A tryptophan in a loop is the most distinctive residue of this site on a barstar family protein from Deinococcus. Acidic side chains lie nearby, and a second loop contributes phenylalanine, leucine and histidine. The binder is a helical minibinder of 94 residues. All structures and outcomes here are computed, and none comes from an experiment.

Target: MNLSALTETGPTCVHFASVQEVAAFLEHPCDLAVFHLRGAELGSEAQVFSRVARAMGFPAWFEHHRDALGDGLRDLAWHPAHGYLLIVWDAEEASARALEVLRHSWECSAPSWHVPSDHDEFGPLHPTPFHLVLVGQESRVFSDPAGEG

Starting binder: GLEEVREYIREVKERLRRLVEEGELTLEILKEKRKEVIGFYRRVSREGGSREALELLERAIRMLKQLFLYAKVAKRKGIDPEEAKREFFEIIDQ

The predicted pose of the binder on its target:
Amino acid sequence: MNLSALTETGPTCVHFASVQEVAAFLEHPCDLAVFHLRGAELGSEAQVFSRVARAMGFPAWFEHHRDALGDGLRDLAWHPAHGYLLIVWDAEEASARALEVLRHSWECSAPSWHVPSDHDEFGPLHPTPFHLVLVGQESRVFSDPAGEG
Amino acid sequence: GLEEVREYIREVKERLRRLVEEGELTLEILKEKRKEVIGFYRRVSREGGSREALELLERAIRMLKQLFLYAKVAKRKGIDPEEAKREFFEIIDQ
Repeated sequence: MNLSALTETGPTCVHFASVQEVAAFLEHPCDLAVFHLRGAELGSEAQVFSRVARAMGFPAWFEHHRDALGDGLRDLAWHPAHGYLLIVWDAEEASARALEVLRHSWECSAPSWHVPSDHDEFGPLHPTPFHLVLVGQESRVFSDPAGEG
Repeated sequence: GLEEVREYIREVKERLRRLVEEGELTLEILKEKRKEVIGFYRRVSREGGSREALELLERAIRMLKQLFLYAKVAKRKGIDPEEAKREFFEIIDQ
């Protein structure tokens, strides 16, 4: 997979990649703010909320529930950057429920980063890449998710 | 120019501080003020404003976004009014 798309705005679908592909990309991540999660730490919905908040530096008053996660992912005012990349290492170790919660929250938030609107009180001023990458052993960890991205 | 933007932002912050102190800052006020500042940013950008002026406005826009998020949390959790005031001031004074 060509991960150069991670530096650009584009379709809001999850990227699946091997450790080797992501490691190579991270040698030159350009101006992206890169955040790391471990699949083993994503065993429940509650862990998604707490682990994402910690990894992305959400303020201490941040609540740990789904609506709050969505608000935080659309905000990121405390970490301004030209683009954002969220990586889940060892994604096969995460619970399916946890990954679905994370994916959904990201999918609901990312479009406003890629295509800003003047009517979106949470949107950025400029098109800003925001991507989610799931990493594991090559193809056998990431059975084709039917292109649901 | 740049001095006009600095004065504008100072006035925005002073207004926000007064609203916080009086316990009158609302989600609607924050949403409308952010929309106003974004409009000013886009006008300054179209008129060829300096990078410094645009950066000041971008910071103000991010401040308003963060205030809005915190205000939502504070309302939902019923955070003690004095604790909320301290957090609002911290965000404004960043």

Initially, the binder's helix 3 runs across target Trp61, Asp71, Asp75 and Phe122, helix 2 meets the loop bearing Leu125 and His126, and helix 4 reaches Trp61. Each variant is built on the current lead and compared with it.

## Variant 1: helices 2 and 3

L27F + A71L leaves predicted affinity essentially unchanged. Neither position keeps up contact with the target, before or after, which probably explains why the extra bulk achieves nothing. Binder Tyr41 loses its hydrogen bond to target His126, and the starting design remains the lead.

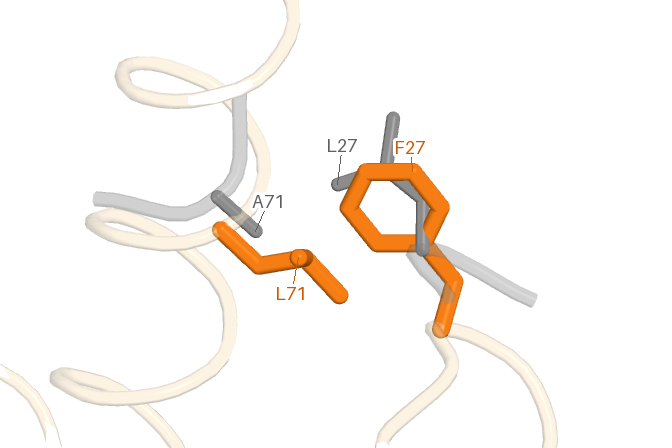
L27F + A71L, with old side chains gray and new ones orange; target residues, blue in these close-ups, are too distant to appear. These views use one predicted model apiece and draw its polar contacts as dashes; only those that persist from model to model count as bonds in the text.

## Variant 2: position 68

F68N gives a predicted gain and becomes the current lead. The phenylalanine lay against target Glu121 and Phe122, whereas asparagine hydrogen-bonds to Glu121. An amide plausibly suits that carboxylate better than a hydrophobic ring does. The gain comes even though binder Lys65 loses hydrogen bonds to the backbone of target Arg74 and Asp75.

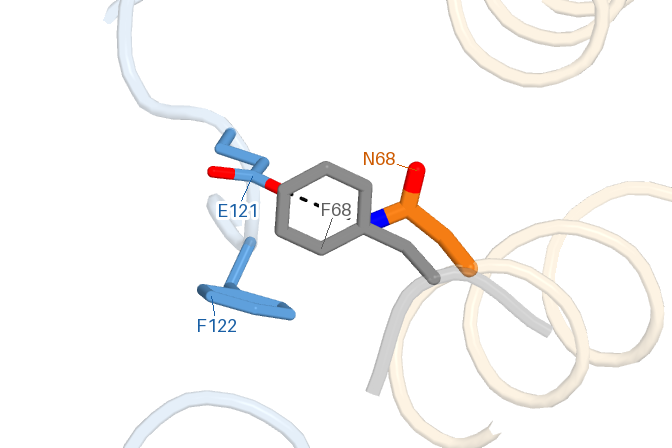
F68N beside target Glu121 and Phe122.

## Variant 3: positions 42 and 62

With R42K + R62K, computed binding goes down. Binder Arg42 forms a salt bridge with target Asp118, which the shorter lysine only grazes. Lys62 keeps the arginine's contacts with target Ala77 and Pro80. The missing bridge is the visible suspect, though either edit could contribute.

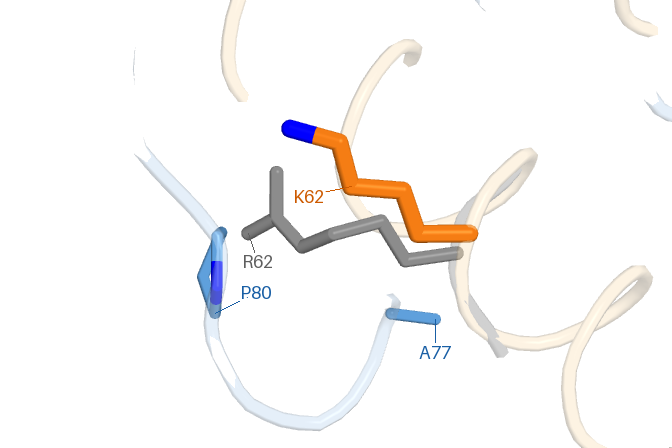
R62K near target Ala77 and Pro80.

## Variant 4: positions 62 and 69

R62Y + L69F is a poorer predicted binder. Tyr62 still meets target Ala77 and Pro80. Binder Leu69 nestles among target Trp61, Phe62, Asp71, Asp75, Trp78 and Phe122; phenylalanine loses Phe62 and Phe122 and picks up Gly72. The salt bridge from binder Lys72 to Asp71 also disappears, suggesting that the ring fits this aromatic pocket awkwardly.

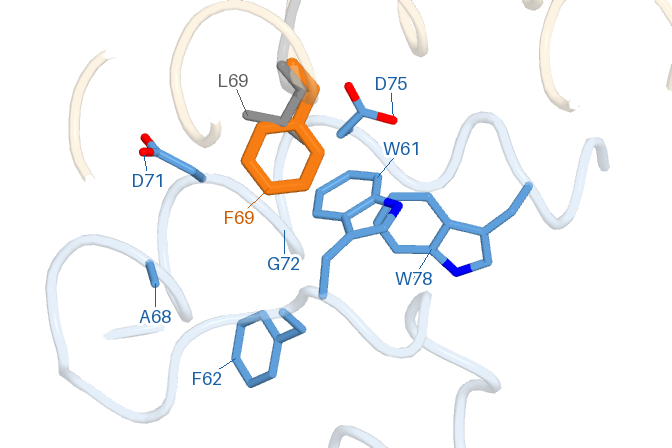
L69F among target Trp61, Phe62, Asp71, Asp75 and Trp78.

## Variant 5: positions 31 and 41

K31F + Y41R brings a large predicted loss, and the model cannot place the binder reliably. In the lead, binder Lys31 only brushes target Glu121, while Tyr41 rests against Leu125 and His126 and hydrogen-bonds to the latter. Losing that ring may be costly, but so may losing a positive charge near an acidic loop.

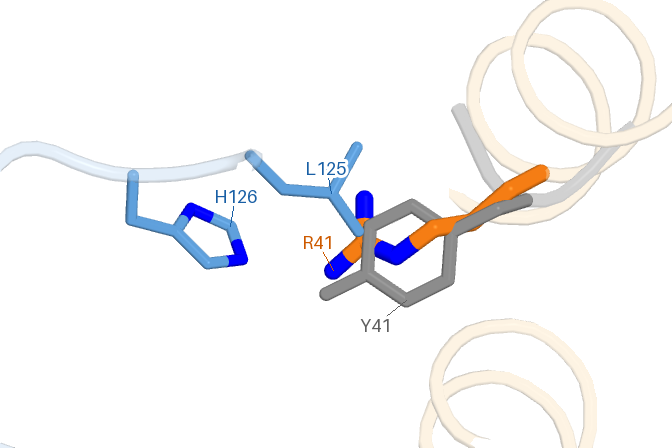
Y41R with target Leu125 and His126.

## Variant 6: positions 58 and 62

Predicted affinity decreases with E58Q + R62L. Binder Glu58 is only marginally in contact with target Leu125 and His126, and glutamine retains just the faint Leu125 contact. Leu62 still meets target Ala77 and Pro80, so the contacts offer little explanation.

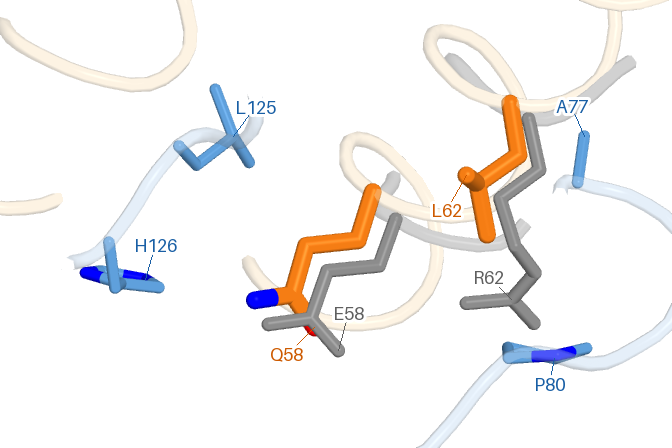
R62L + E58Q near target Ala77, Pro80, Leu125 and His126.

## Variant 7: positions 41 and 68

Y41F + N68F is less likely to bind, by the model. Binder Phe41 stays against target Leu125 and His126 but lacks the hydroxyl for hydrogen bonding. Restoring Phe68 trades the bond to target Glu121 for contact with Phe122. Since this reverses the earlier gain, the hydroxyl's own worth remains unclear.

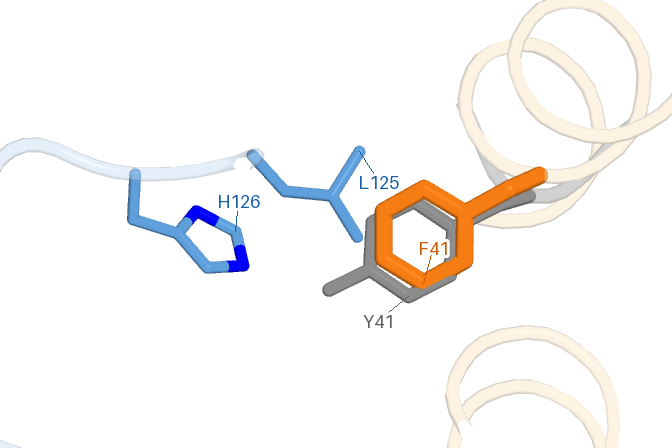
Y41F beside target Leu125 and His126.

## Variant 8: positions 62 and 76

Computed binding goes down sharply with R62H + R76W. Binder His62 keeps target Pro80 but loses Ala77. Trp76 touches target Glu63 without the salt bridge that arginine made, and the bridge from binder Lys72 to target Asp71 goes too. Weaker charge pairing is a likely cause, despite a new bridge from binder Lys31 to target Glu121.

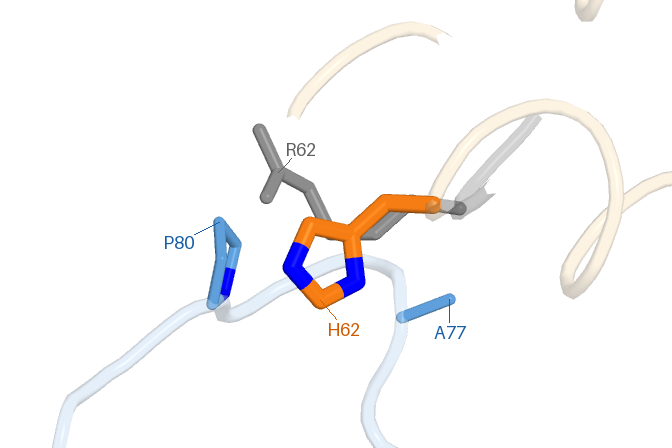
R62H near target Ala77 and Pro80.

## Variant 9: positions 58 and 62 again

E58Q + R62Y results in a predicted loss. Binder Gln58 now lies against target Leu125, and Tyr62 preserves the contacts with Ala77 and Pro80. Arginine's charge may help on this acidic surface in a way that contacts do not show, although E58Q could also be responsible.

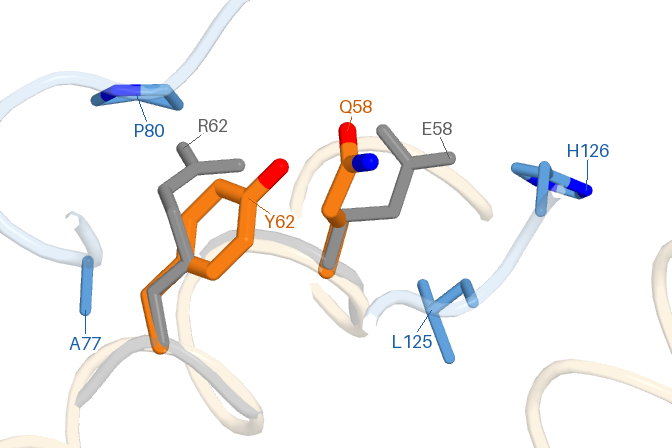
R62Y + E58Q with target Ala77, Pro80, Leu125 and His126.

## Variant 10: position 66

Q66Y makes no appreciable difference to computed binding, so the lead stays. Binder Gln66 touches target Ala77 and Trp78, and tyrosine extends to Pro59 and Trp61 as well. Binder Arg62 meanwhile loses Ala77. A broader footprint is not automatically a better one.

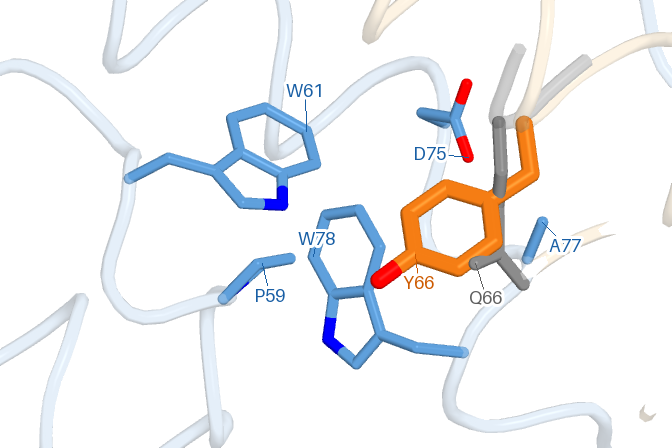
Q66Y among target Pro59, Trp61, Ala77 and Trp78.

## Variant 11: positions 58 and 69

E58K + L69I is far less likely to bind, by the model, which finds no dependable arrangement for the complex. Isoleucine branches closer to the backbone than leucine and may fit poorly between target Trp61, Phe62 and Trp78. The charge reversal at binder position 58, near target His126, could also matter.

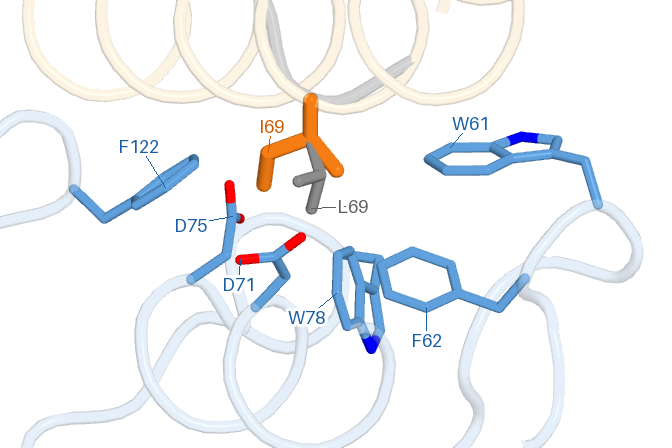
L69I laid onto the earlier design's pose, amid target Trp61, Phe62, Trp78 and Phe122.

## Variant 12: positions 34 and 87

Predicted affinity increases with R34Y + E87Q, making it the current lead. Binder Arg34 hydrogen-bonded to the backbone of target Glu121; tyrosine instead lies against Phe122, while binder Lys31 gains a salt bridge to Glu121. Gln87 keeps contact with target Trp61 but loses the hydrogen bond. Aromatic packing and removal of a negative charge are both plausible benefits.

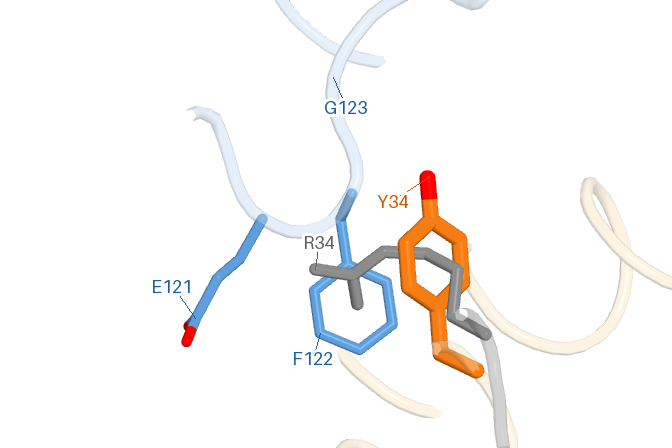
R34Y beside target Glu121, Phe122 and Gly123.

## Variant 13: positions 65 and 77

K65I + K77N produces a large predicted loss, with no trustworthy binding geometry. Binder Lys65 lies between target Asp75 and Phe122, where its charged tip and long aliphatic stem seem well matched. Binder Lys77 lies against target Glu63. Both edits strip positive charge from beside a carboxylate.

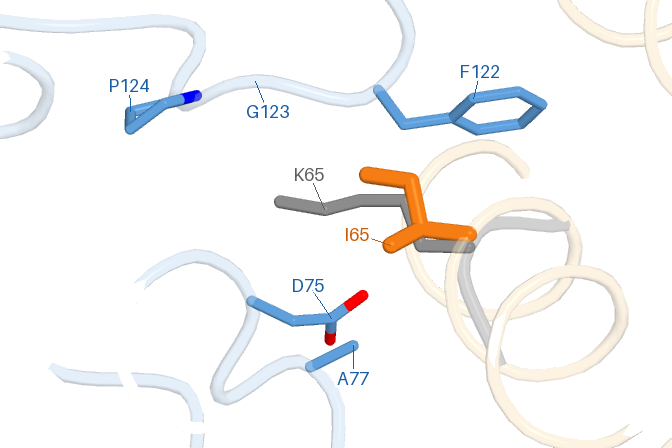
K65I laid onto the earlier design's pose, near target Asp75, Ala77 and Phe122.

## Variant 14: positions 58 and 65

E58Y + K65A is a much poorer predicted binder. Tyr58 exchanges a hydrogen bond with target His126 for one to the Ala81 backbone, and touches Pro80, His82 and Leu125. Ala65 hardly reaches target Asp75 or Phe122. Binder Tyr41 loses its hydrogen bond and Arg42 its salt bridge, hinting at wider disruption.

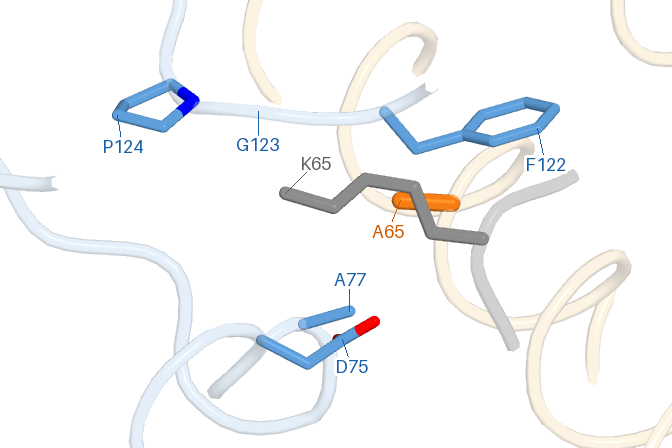
K65A near target Asp75, Ala77 and Phe122.

## Variant 15: positions 65 and 87

For K65P + Q87G, computed binding goes down steeply, and the binder's placement is uncertain. Proline removes the lysine between target Asp75 and Phe122 and probably distorts helix 3. Glycine removes the side chain that helix 4 sets against target Trp61.

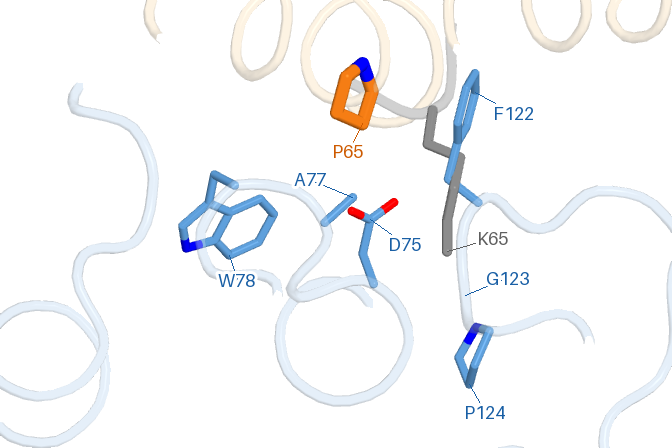
K65P with target Asp75, Trp78 and Phe122.

## Variant 16: positions 9 and 30

I9A + L30I is a better predicted binder and takes over as lead. Binder Leu30 only skims target Phe122, whereas isoleucine settles against it, plausibly improving hydrophobic packing. Position 9, in helix 1, stays clear of the target, so any effect there is presumably indirect.

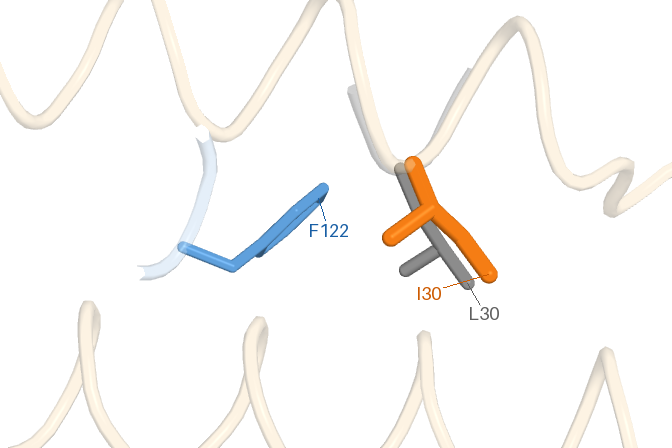
L30I beside target Phe122.

## Variant 17: positions 38 and 45

I38L + S45E is more likely to bind, by the model, and is carried forward. Binder Ile38 had only slight contact with target Leu125; leucine meets Asp118. Glu45 hydrogen-bonds to target His126, which the short serine did not reach. Binder Arg42 also gains contact with Leu125 and a bond to its backbone. Helix 2 appears to hold this loop better, although binder Lys65 loses a bond to the Phe122 backbone.

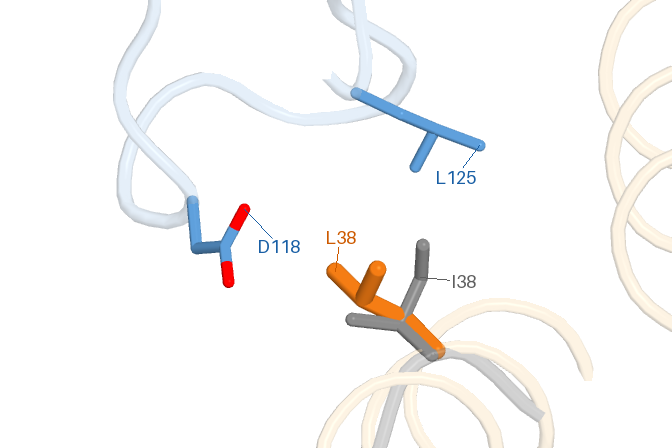
I38L near target Asp118 and Leu125.

## Variant 18: positions 62 and 68

With R62V + N68M, predicted affinity decreases. Binder Val62 keeps target Ala77 but no longer reaches Pro80. Met68 touches target Phe122, as asparagine does in this lead, but binder Ile30 and Tyr34 both lose that residue. The longer methionine may be crowding them out.

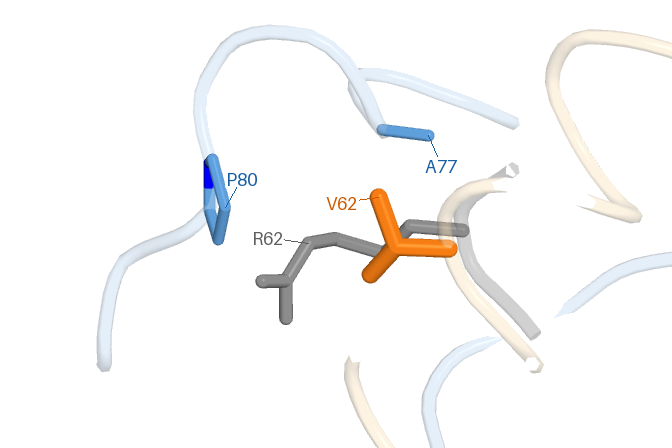
R62V beside target Ala77 and Pro80.

## What the target wants

The best design is variant 17, carrying I9A + L30I + R34Y + I38L + S45E + F68N + E87Q. It is a much better predicted binder than the start, with a confidently modelled interface.

Final binder: GLEEVREYAREVKERLRRLVEEGELTLEIIKEKYKEVLGFYRRVEREGGSREALELLERAIRMLKQLNLYAKVAKRKGIDPEEAKRQFFEIIDQ

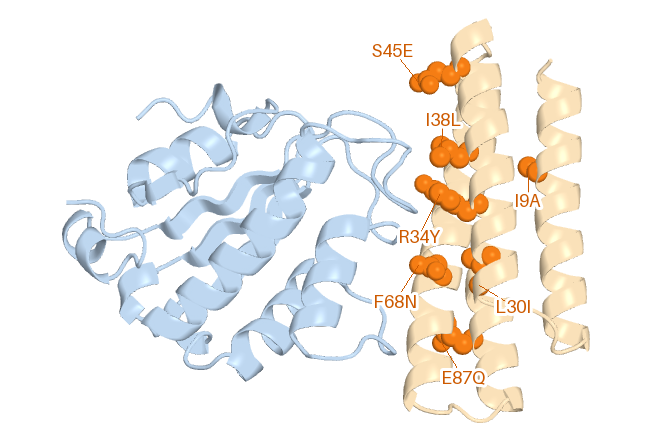
The final complex, with the target pale blue, the binder pale orange and side chains that differ from the start as orange spheres.

On helix 3, the predictions favor Leu69 in the aromatic pocket of target Trp61, Phe62 and Trp78, with binder Tyr70, Val73 and helix 4's Gln87 also covering Trp61. They favor long, positive side chains around this core: binder Lys65 by target Asp75, Lys72 by Asp71, Arg76 and Lys77 by Glu63, and Arg62 over Ala77 and Pro80. At binder position 68 they prefer a small amide, the only gain traced to a single edit, although its bond to target Glu121 does not persist in the final design.

On helix 2, they favor hydrophobic and aromatic side chains, Ile30 and Tyr34, against target Phe122. Binder Lys31 and Lys35 pair with target Glu121, Arg42 and Leu38 meet Asp118, and Tyr41 and Glu45 hydrogen-bond to His126.

The predictions argue against replacing binder Lys65, Leu69, Arg62 or Tyr41, or giving up salt bridges to the target's acidic residues, though all those changes came paired with other edits. Extra bulk at binder positions 27, 66 and 71 brings no predicted benefit.